User: The target is a metalloregulator ArsR/SmtB family transcription factor from Actinomycetota.

Target sequence: MTERRNLTVEVFGALSDPVRLDLLAHIAASGPICVCHLEEALPYQQPRISKHLAVLRRAGLVTTRREGNWVYYSLEAQALEIARDFVDQLERSMHVPHLTGVCEEPE

Starting binder: GKSDYFAKFIENAIEAFFENDDGETFSRKDKAEILKAFKSFFSDFADEFEEAEGEKTLKEILKKAIKYIKSKLDDLLDKKKKQ

Computed backbone of the complex, before any changes:
Amino acid sequence: MTERRNLTVEVFGALSDPVRLDLLAHIAASGPICVCHLEEALPYQQPRISKHLAVLRRAGLVTTRREGNWVYYSLEAQALEIARDFVDQLERSMHVPHLTGVCEEPE
Amino acid sequence: GKSDYFAKFIENAIEAFFENDDGETFSRKDKAEILKAFKSFFSDFADEFEEAEGEKTLKEILKKAIKYIKSKLDDLLDKKKKQ
């Protein structure tokens, strides 16, 4: 439980940036893909892309495969499953217990 | 506005989740990291909230936001399976 909770925090920390979400969406759609093609597809410069890819890789959201001098990025399912499972549990928590205090304005 | 209620909703949901889990809780820093990720997803969702503003309860809006985030995560996982 502690290890999974720590992985959950690392995954959501990596997801807490709109540039990283853009990168993930493109890698999911087009992977395996190298940094130069990500730079062509997105309005970000390569040093910024590389920095965010390192964060994503450290969190386990992407994996790499080296072919010669090129590094290809692919989406990794395990970390995304951790995030989805957490969101599933939050959704169930909305039904038990009921979150009425958030939904009602005081008089 | 919407950011204040969304933040309170997510924090309350996280706390409810961990009251049902024996032994260990997310720290305040950990909760902040999770909330930042949800805000990133929520900003992508904000245009849909603006259209529905006058006709929906806050509870229904928040349920749609959670469902939207789950849908985006499921979408990424489905694309991975196809690759």

Expert: Every structure and outcome here comes from computational prediction, with nothing measured.

User: Do F9I, I66K and K79I give stronger predicted binding than the starting design?

Expert: No, predicted binding weakens sharply. Originally, binder F9 rests on target M94 and L99, I66 on target E91 and M94, and K79 on target A28. The variant has no reliable placement. A charged lysine may suit the methionine surface poorly, but the three swaps cannot be separated.

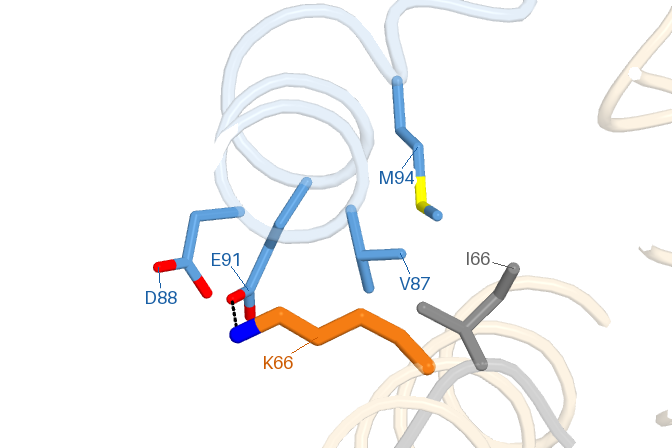
I66K near target E91 and M94, with the old side chain gray, the new one orange and target residues blue. Dashes in these pictures mark polar contacts in a single prediction; only those that persist from model to model count as bonds in the text.

User: Are A13P, E33R and F38A predicted to help, or are they a liability?

Expert: A large liability. In the parent, still the starting design, A13 touches target L90, E33 target V9, and F38 target F12 and L90. The variant's position is uncertain. Proline could disrupt helix 1, while alanine removes a ring from a hydrophobic patch.

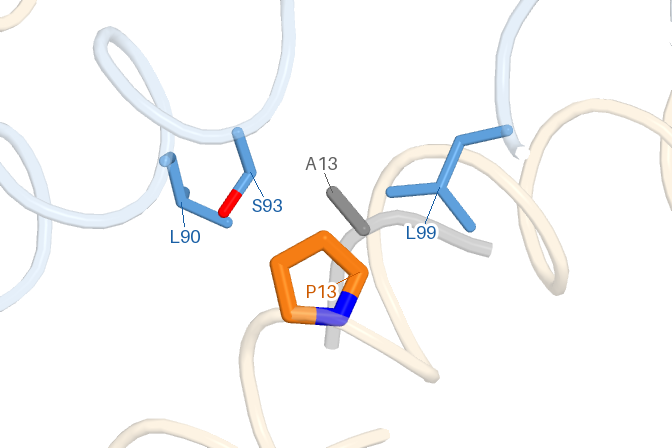
A13P beside target L90, S93 and L99.

User: Tag the prediction for E24Q, T25Q and L58A: better, worse or tie.

Expert: Tie, so the parent stays. Binder loop residue E24 hydrogen-bonds to target T2 and R5 and forms a salt bridge with R5. Neutral Q24 merely rests against R5, suggesting those bonds are dispensable. Position 25 loses a faint contact, and 58 stays off the target.

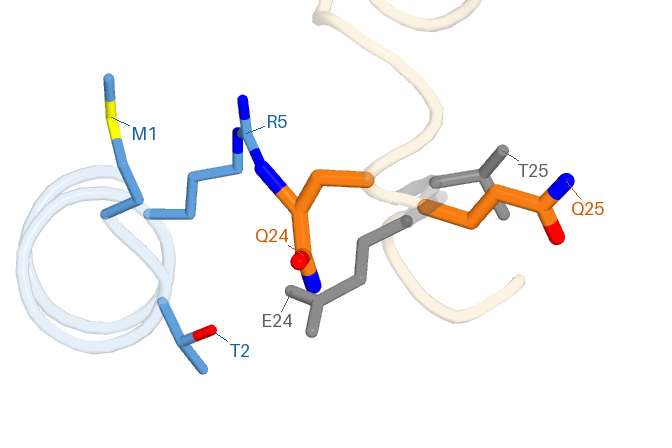
E24Q and T25Q near target M1, T2 and R5.

User: Should E24Q, D44P and L62G bind more strongly than the parent?

Expert: No, predicted binding roughly matches it. Q24 now only grazes target R5, again suggesting that the acid is unnecessary. P44 stays off the target, and G62 comes just within reach of target M94. Elsewhere, binder D74 gains a salt bridge to target R84.

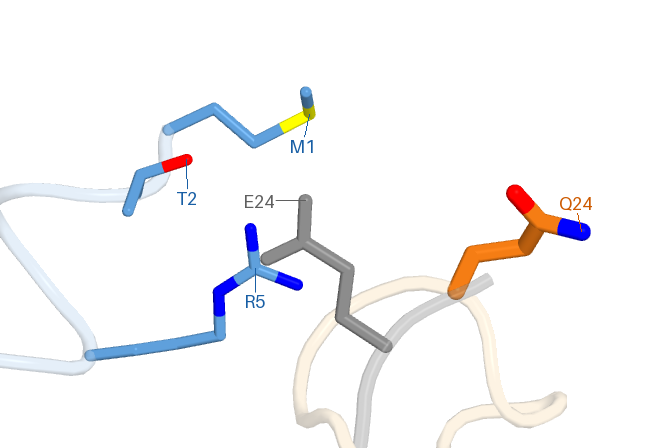
E24Q near target T2 and R5.

User: Do A37E, K63Q and K80R improve modelled binding or harm it?

Expert: They harm it. A37, in helix 2, fits against target F12 and S16, K63 touches target M94, and K80 hydrogen-bonds to the backbone of target L75. No dependable pose emerges for the variant. A larger, charged glutamate may fit badly beside F12.

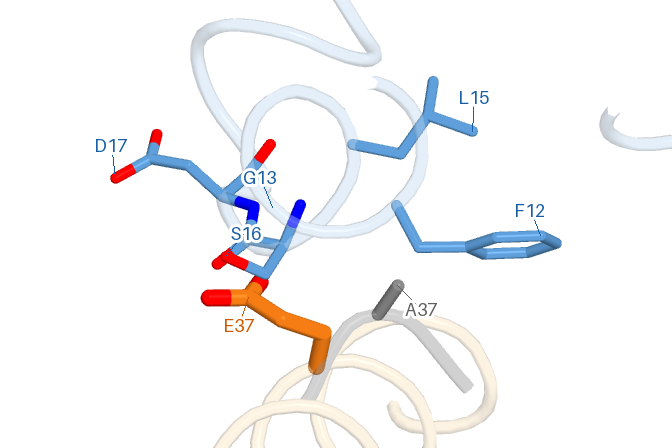
A37E laid onto the parent's pose, near target F12, L15 and S16.

User: Better, worse or tie in the prediction for F17S, F38I and L77F?

Expert: Worse. The parent sets F17 against target F86 and Q89, F38 against target F12 and L90, and L77 against target A77, L80, E81 and R84. The variant cannot be placed confidently. Losing two aromatic rings from a largely nonpolar interface is one plausible cause.

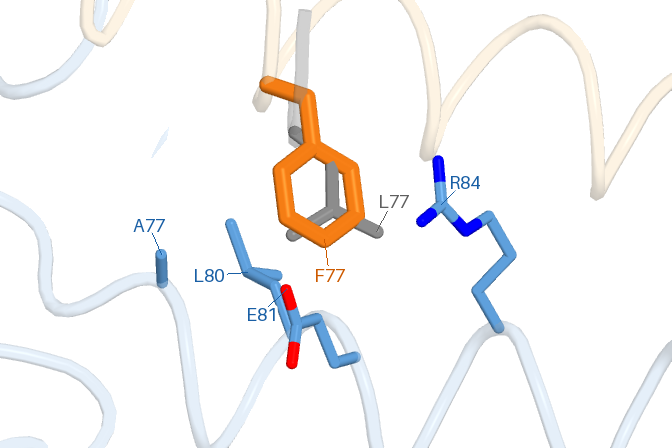
L77F among target A77, L80, E81 and R84.

User: Do E33N, L58F and L77I strengthen predicted binding?

Expert: No, it stays about level. N33 trades contact with target V9 for light touches on target F12, G13 and S16, and F58 remains off the interface. I77 loses target A77 but keeps L80, E81 and R84, so a similarly sized aliphatic residue seems acceptable.

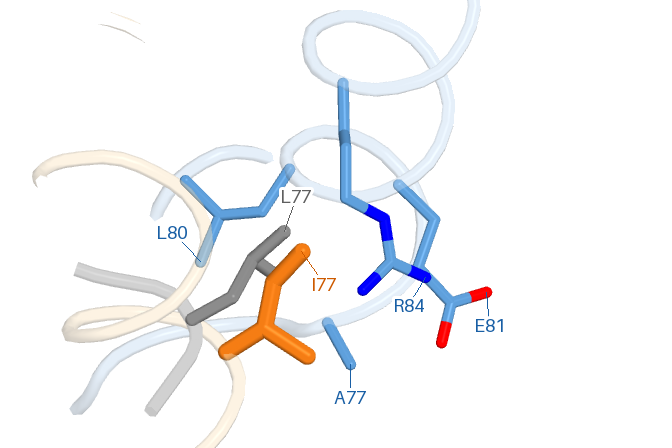
L77I facing target L80, E81 and R84.

User: Are F9Q, F17W and F38Y an expected gain or a liability?

Expert: A liability, and the pose becomes uncertain. All three phenylalanines cover hydrophobic target residues: M94 and L99, F86, and F12 and L90, respectively. Added polarity or bulk may interfere. Every variant changing F38 so far has lost its pose, though always alongside other swaps.

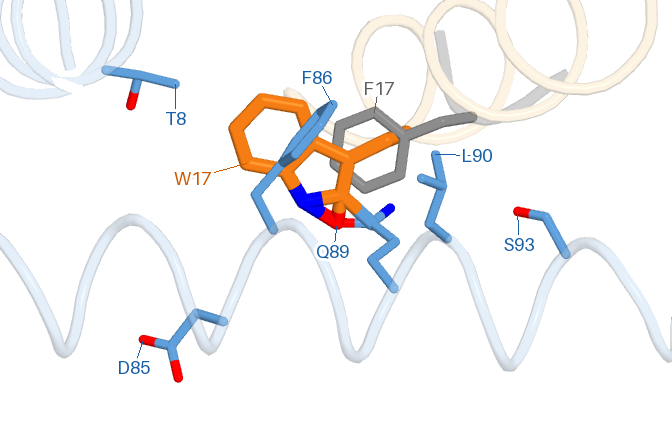
F17W near target F86, Q89 and L90.

User: How would you tag the prediction for D21V, E24Y and E33V?

Expert: Better, by a wide margin, and this becomes the parent. Binder loop residue D21 touches target M1, whereas V21 settles against target F86, Q89 and L90. Y24 lies against target R5 without the salt bridge, and V33 adds target F12 to its V9 contact.

Helix 1 also changes partners: binder I14 and F18 gain target L90, F17 moves from target F86 to M94, and F9 leaves target M94 and L99. Replacing three acids probably suits this greasy surface, though no single swap can take the credit.

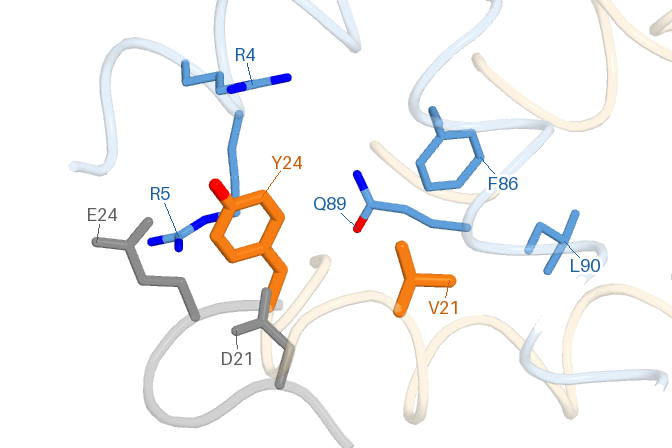
D21V and E24Y near target R5, F86, Q89 and L90, with the old binder laid onto the new pose.

User: Do N20D, Y24E and Q83Y give stronger predicted binding than this parent?

Expert: No, it is much weaker. Restoring E24 leaves no steady contact where tyrosine meets target R5. At the binder's tail, Y83 exchanges backbone hydrogen bonds with target I27 and A28 for one with A29. D20 reaches target H98, but V21 loses target F86. The new contacts apparently fail to compensate.

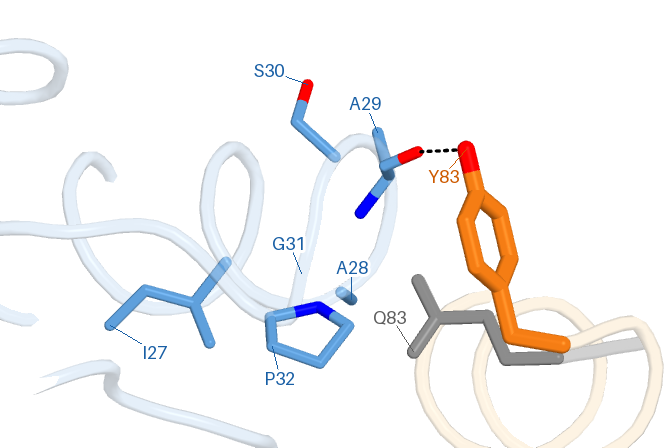
Q83Y near target I27, A28, A29 and S30.

User: Are S40D, K59G and K63F predicted to help or hurt?

Expert: They hurt badly. S40, in helix 2, hydrogen-bonds to the backbone of target L15 and touches S16, D17, P18 and L21. D40 keeps only S16 and a backbone bond to D17, whose own negative charge may be unwelcome. G59 still grazes target M94 and F63 contacts it more fully, but V21 loses target F86 and Q89.

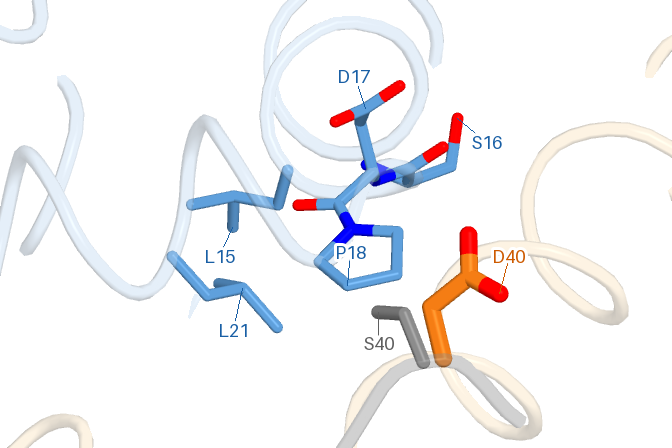
S40D beside target L15, S16, D17, P18 and L21.

User: What tag do the predictions give D22Q, V33I and L76N?

Expert: Worse, by a lot. Q22 loses a faint contact with target Q89, and I33 keeps target V9 but loses F12. In helix 3, N76 leaves target L80 for A28, and a polar amide probably substitutes poorly for leucine there. Binder F18 and V21 also lose target L90 and F86, respectively.

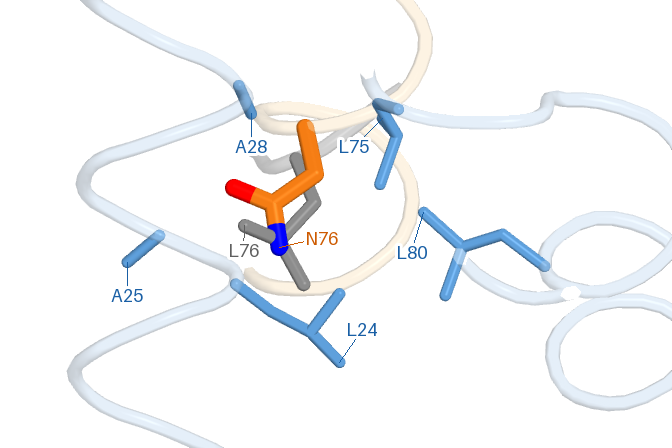
L76N near target L24, A28 and L80.

User: Is stronger binding expected from I34V, F41L and K59M?

Expert: No, predicted binding weakens. Both helix 2 swaps shrink a side chain: V34 keeps target F86 but loses F12, while L41 gives up target L15 and only skims L21. M59 makes fuller contact with target M94, which seems insufficient to offset that lost coverage.

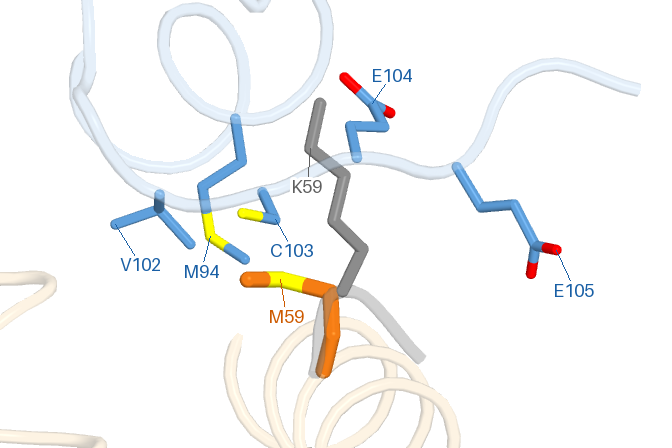
K59M near target M94, V102 and C103.

User: Do K36N, K59E and D74L improve the prediction, or are they a liability?

Expert: A liability. N36 has less contact with target S16 than lysine does, and E59 still only brushes target M94. L74 touches target R84 but cannot form aspartate's salt bridge, which may matter. V21 again loses target F86 and Q89.

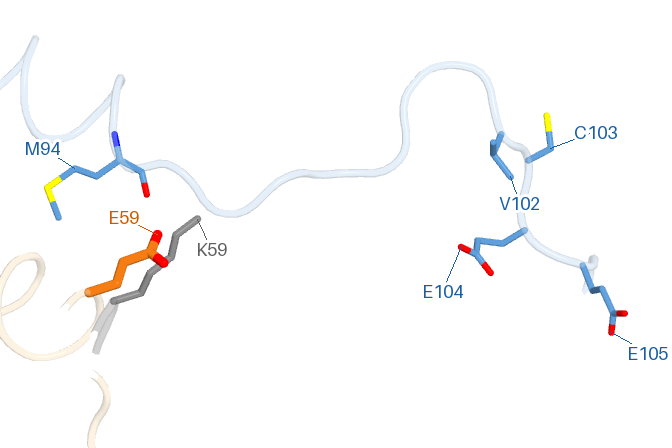
K59E near target M94, E104 and E105.

User: Tag the predicted result for S40I, K59V and K72F.

Expert: Better, and this becomes the parent. I40 gives up serine's hydrogen bond to target L15 but retains S16, D17, P18 and L21. K72 has no steady target contact, whereas F72 reaches from helix 3 to target L21. V59 loses its faint touch on target M94. Nonpolar cover around L21 from two helices is a plausible explanation, although neither swap is tested alone.

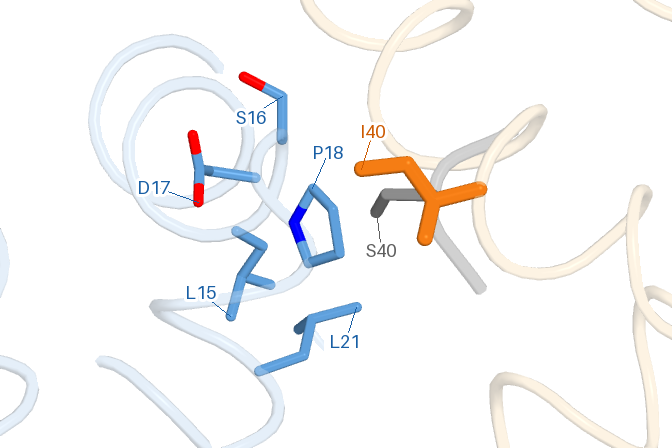
S40I against target S16, D17, P18 and L21.

User: Do A13T, F17Y and K80G bind more strongly in the prediction?

Expert: No, they roughly match the parent, which stays. Position 13 is off the target with either residue. Y17 keeps target M94 and trades L90 for S93. G80 nearly loses target L75, but binder Q83 gains a hydrogen bond to that residue's backbone, perhaps compensating.

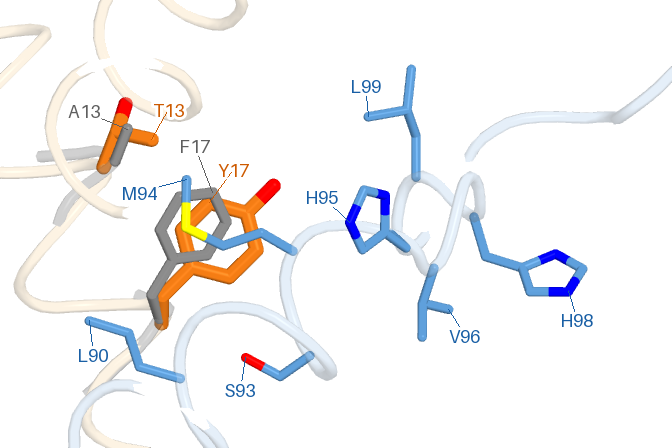
F17Y and A13T near target L90, S93 and M94.

User: Would L62F, D74S and L77F help or harm predicted binding?

Expert: They harm it greatly. F62 makes fuller contact with target M94, and F77 keeps leucine's partners, but S74 loses the salt bridge to target R84. Elsewhere, V21 loses target F86 and I40 loses target L21. The larger rings may disturb the fit, though the contacts don't identify a culprit.

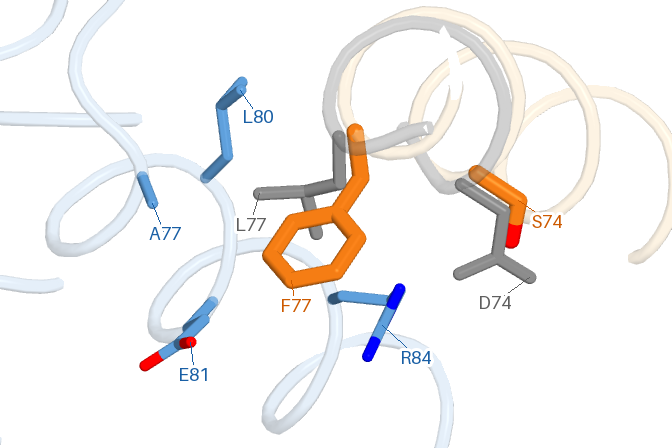
L77F and D74S near target L80, E81 and R84.

User: Better, worse or tie for F26Q, I69L and K70Q, as modelled?

Expert: Much worse. Binder loop residue F26 spans target R5, V9 and F86, while Q26 only grazes R5. L69 preserves contact with target V87. Q70 replaces lysine's salt bridges to target D88 and E91 with hydrogen bonds, and V21 loses target F86 again. Both the lost ring and the lost charge could contribute.

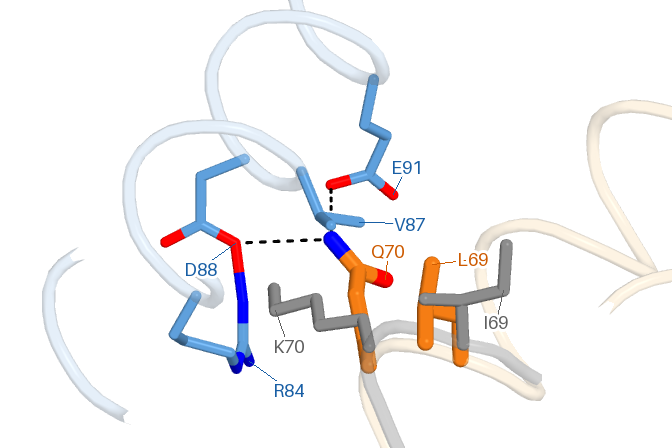
K70Q and I69L near target V87, D88 and E91.

User: Which design comes out best, and what does this target want?

Expert: The best carries D21V, E24Y, E33V, S40I, K59V and K72F. It has a confidently modelled interface and is predicted to bind far better than the start.

Final binder: GKSDYFAKFIENAIEAFFENVDGYTFSRKDKAVILKAFKIFFSDFADEFEEAEGEKTLVEILKKAIKYIKSFLDDLLDKKKKQ

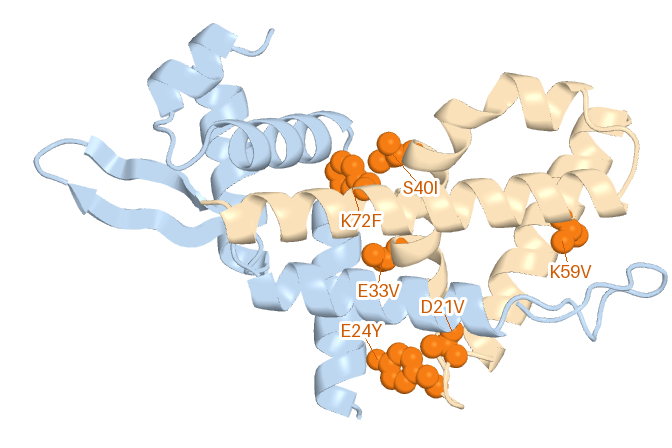
The final complex, with the target pale blue, the binder pale orange and the changed side chains as orange spheres.

The predictions favor broad hydrophobic coverage, although swaps always come in groups, so individual preferences are inferences. Binder F18, V21, F26, I34 and F38 cover the patch around target F12, F86 and L90, with small A37 alongside. The contact between binder V21 and target F86 disappears in every losing round after it forms. Nonpolar I40, F41 and F72 surround target L21, while aliphatic residues at binder positions 76 and 77 meet target L80.

Charge is favored where it has a partner in helix 3: binder K70 with target D88 and E91, and binder D74 with target R84. Beside target R5, the binder's salt bridge appears expendable, and the best design uses tyrosine.

The predictions argue against acids at binder positions 21, 37 and 40, replacing F26 or F38, shrinking I34 and F41, and putting phenylalanine at 77.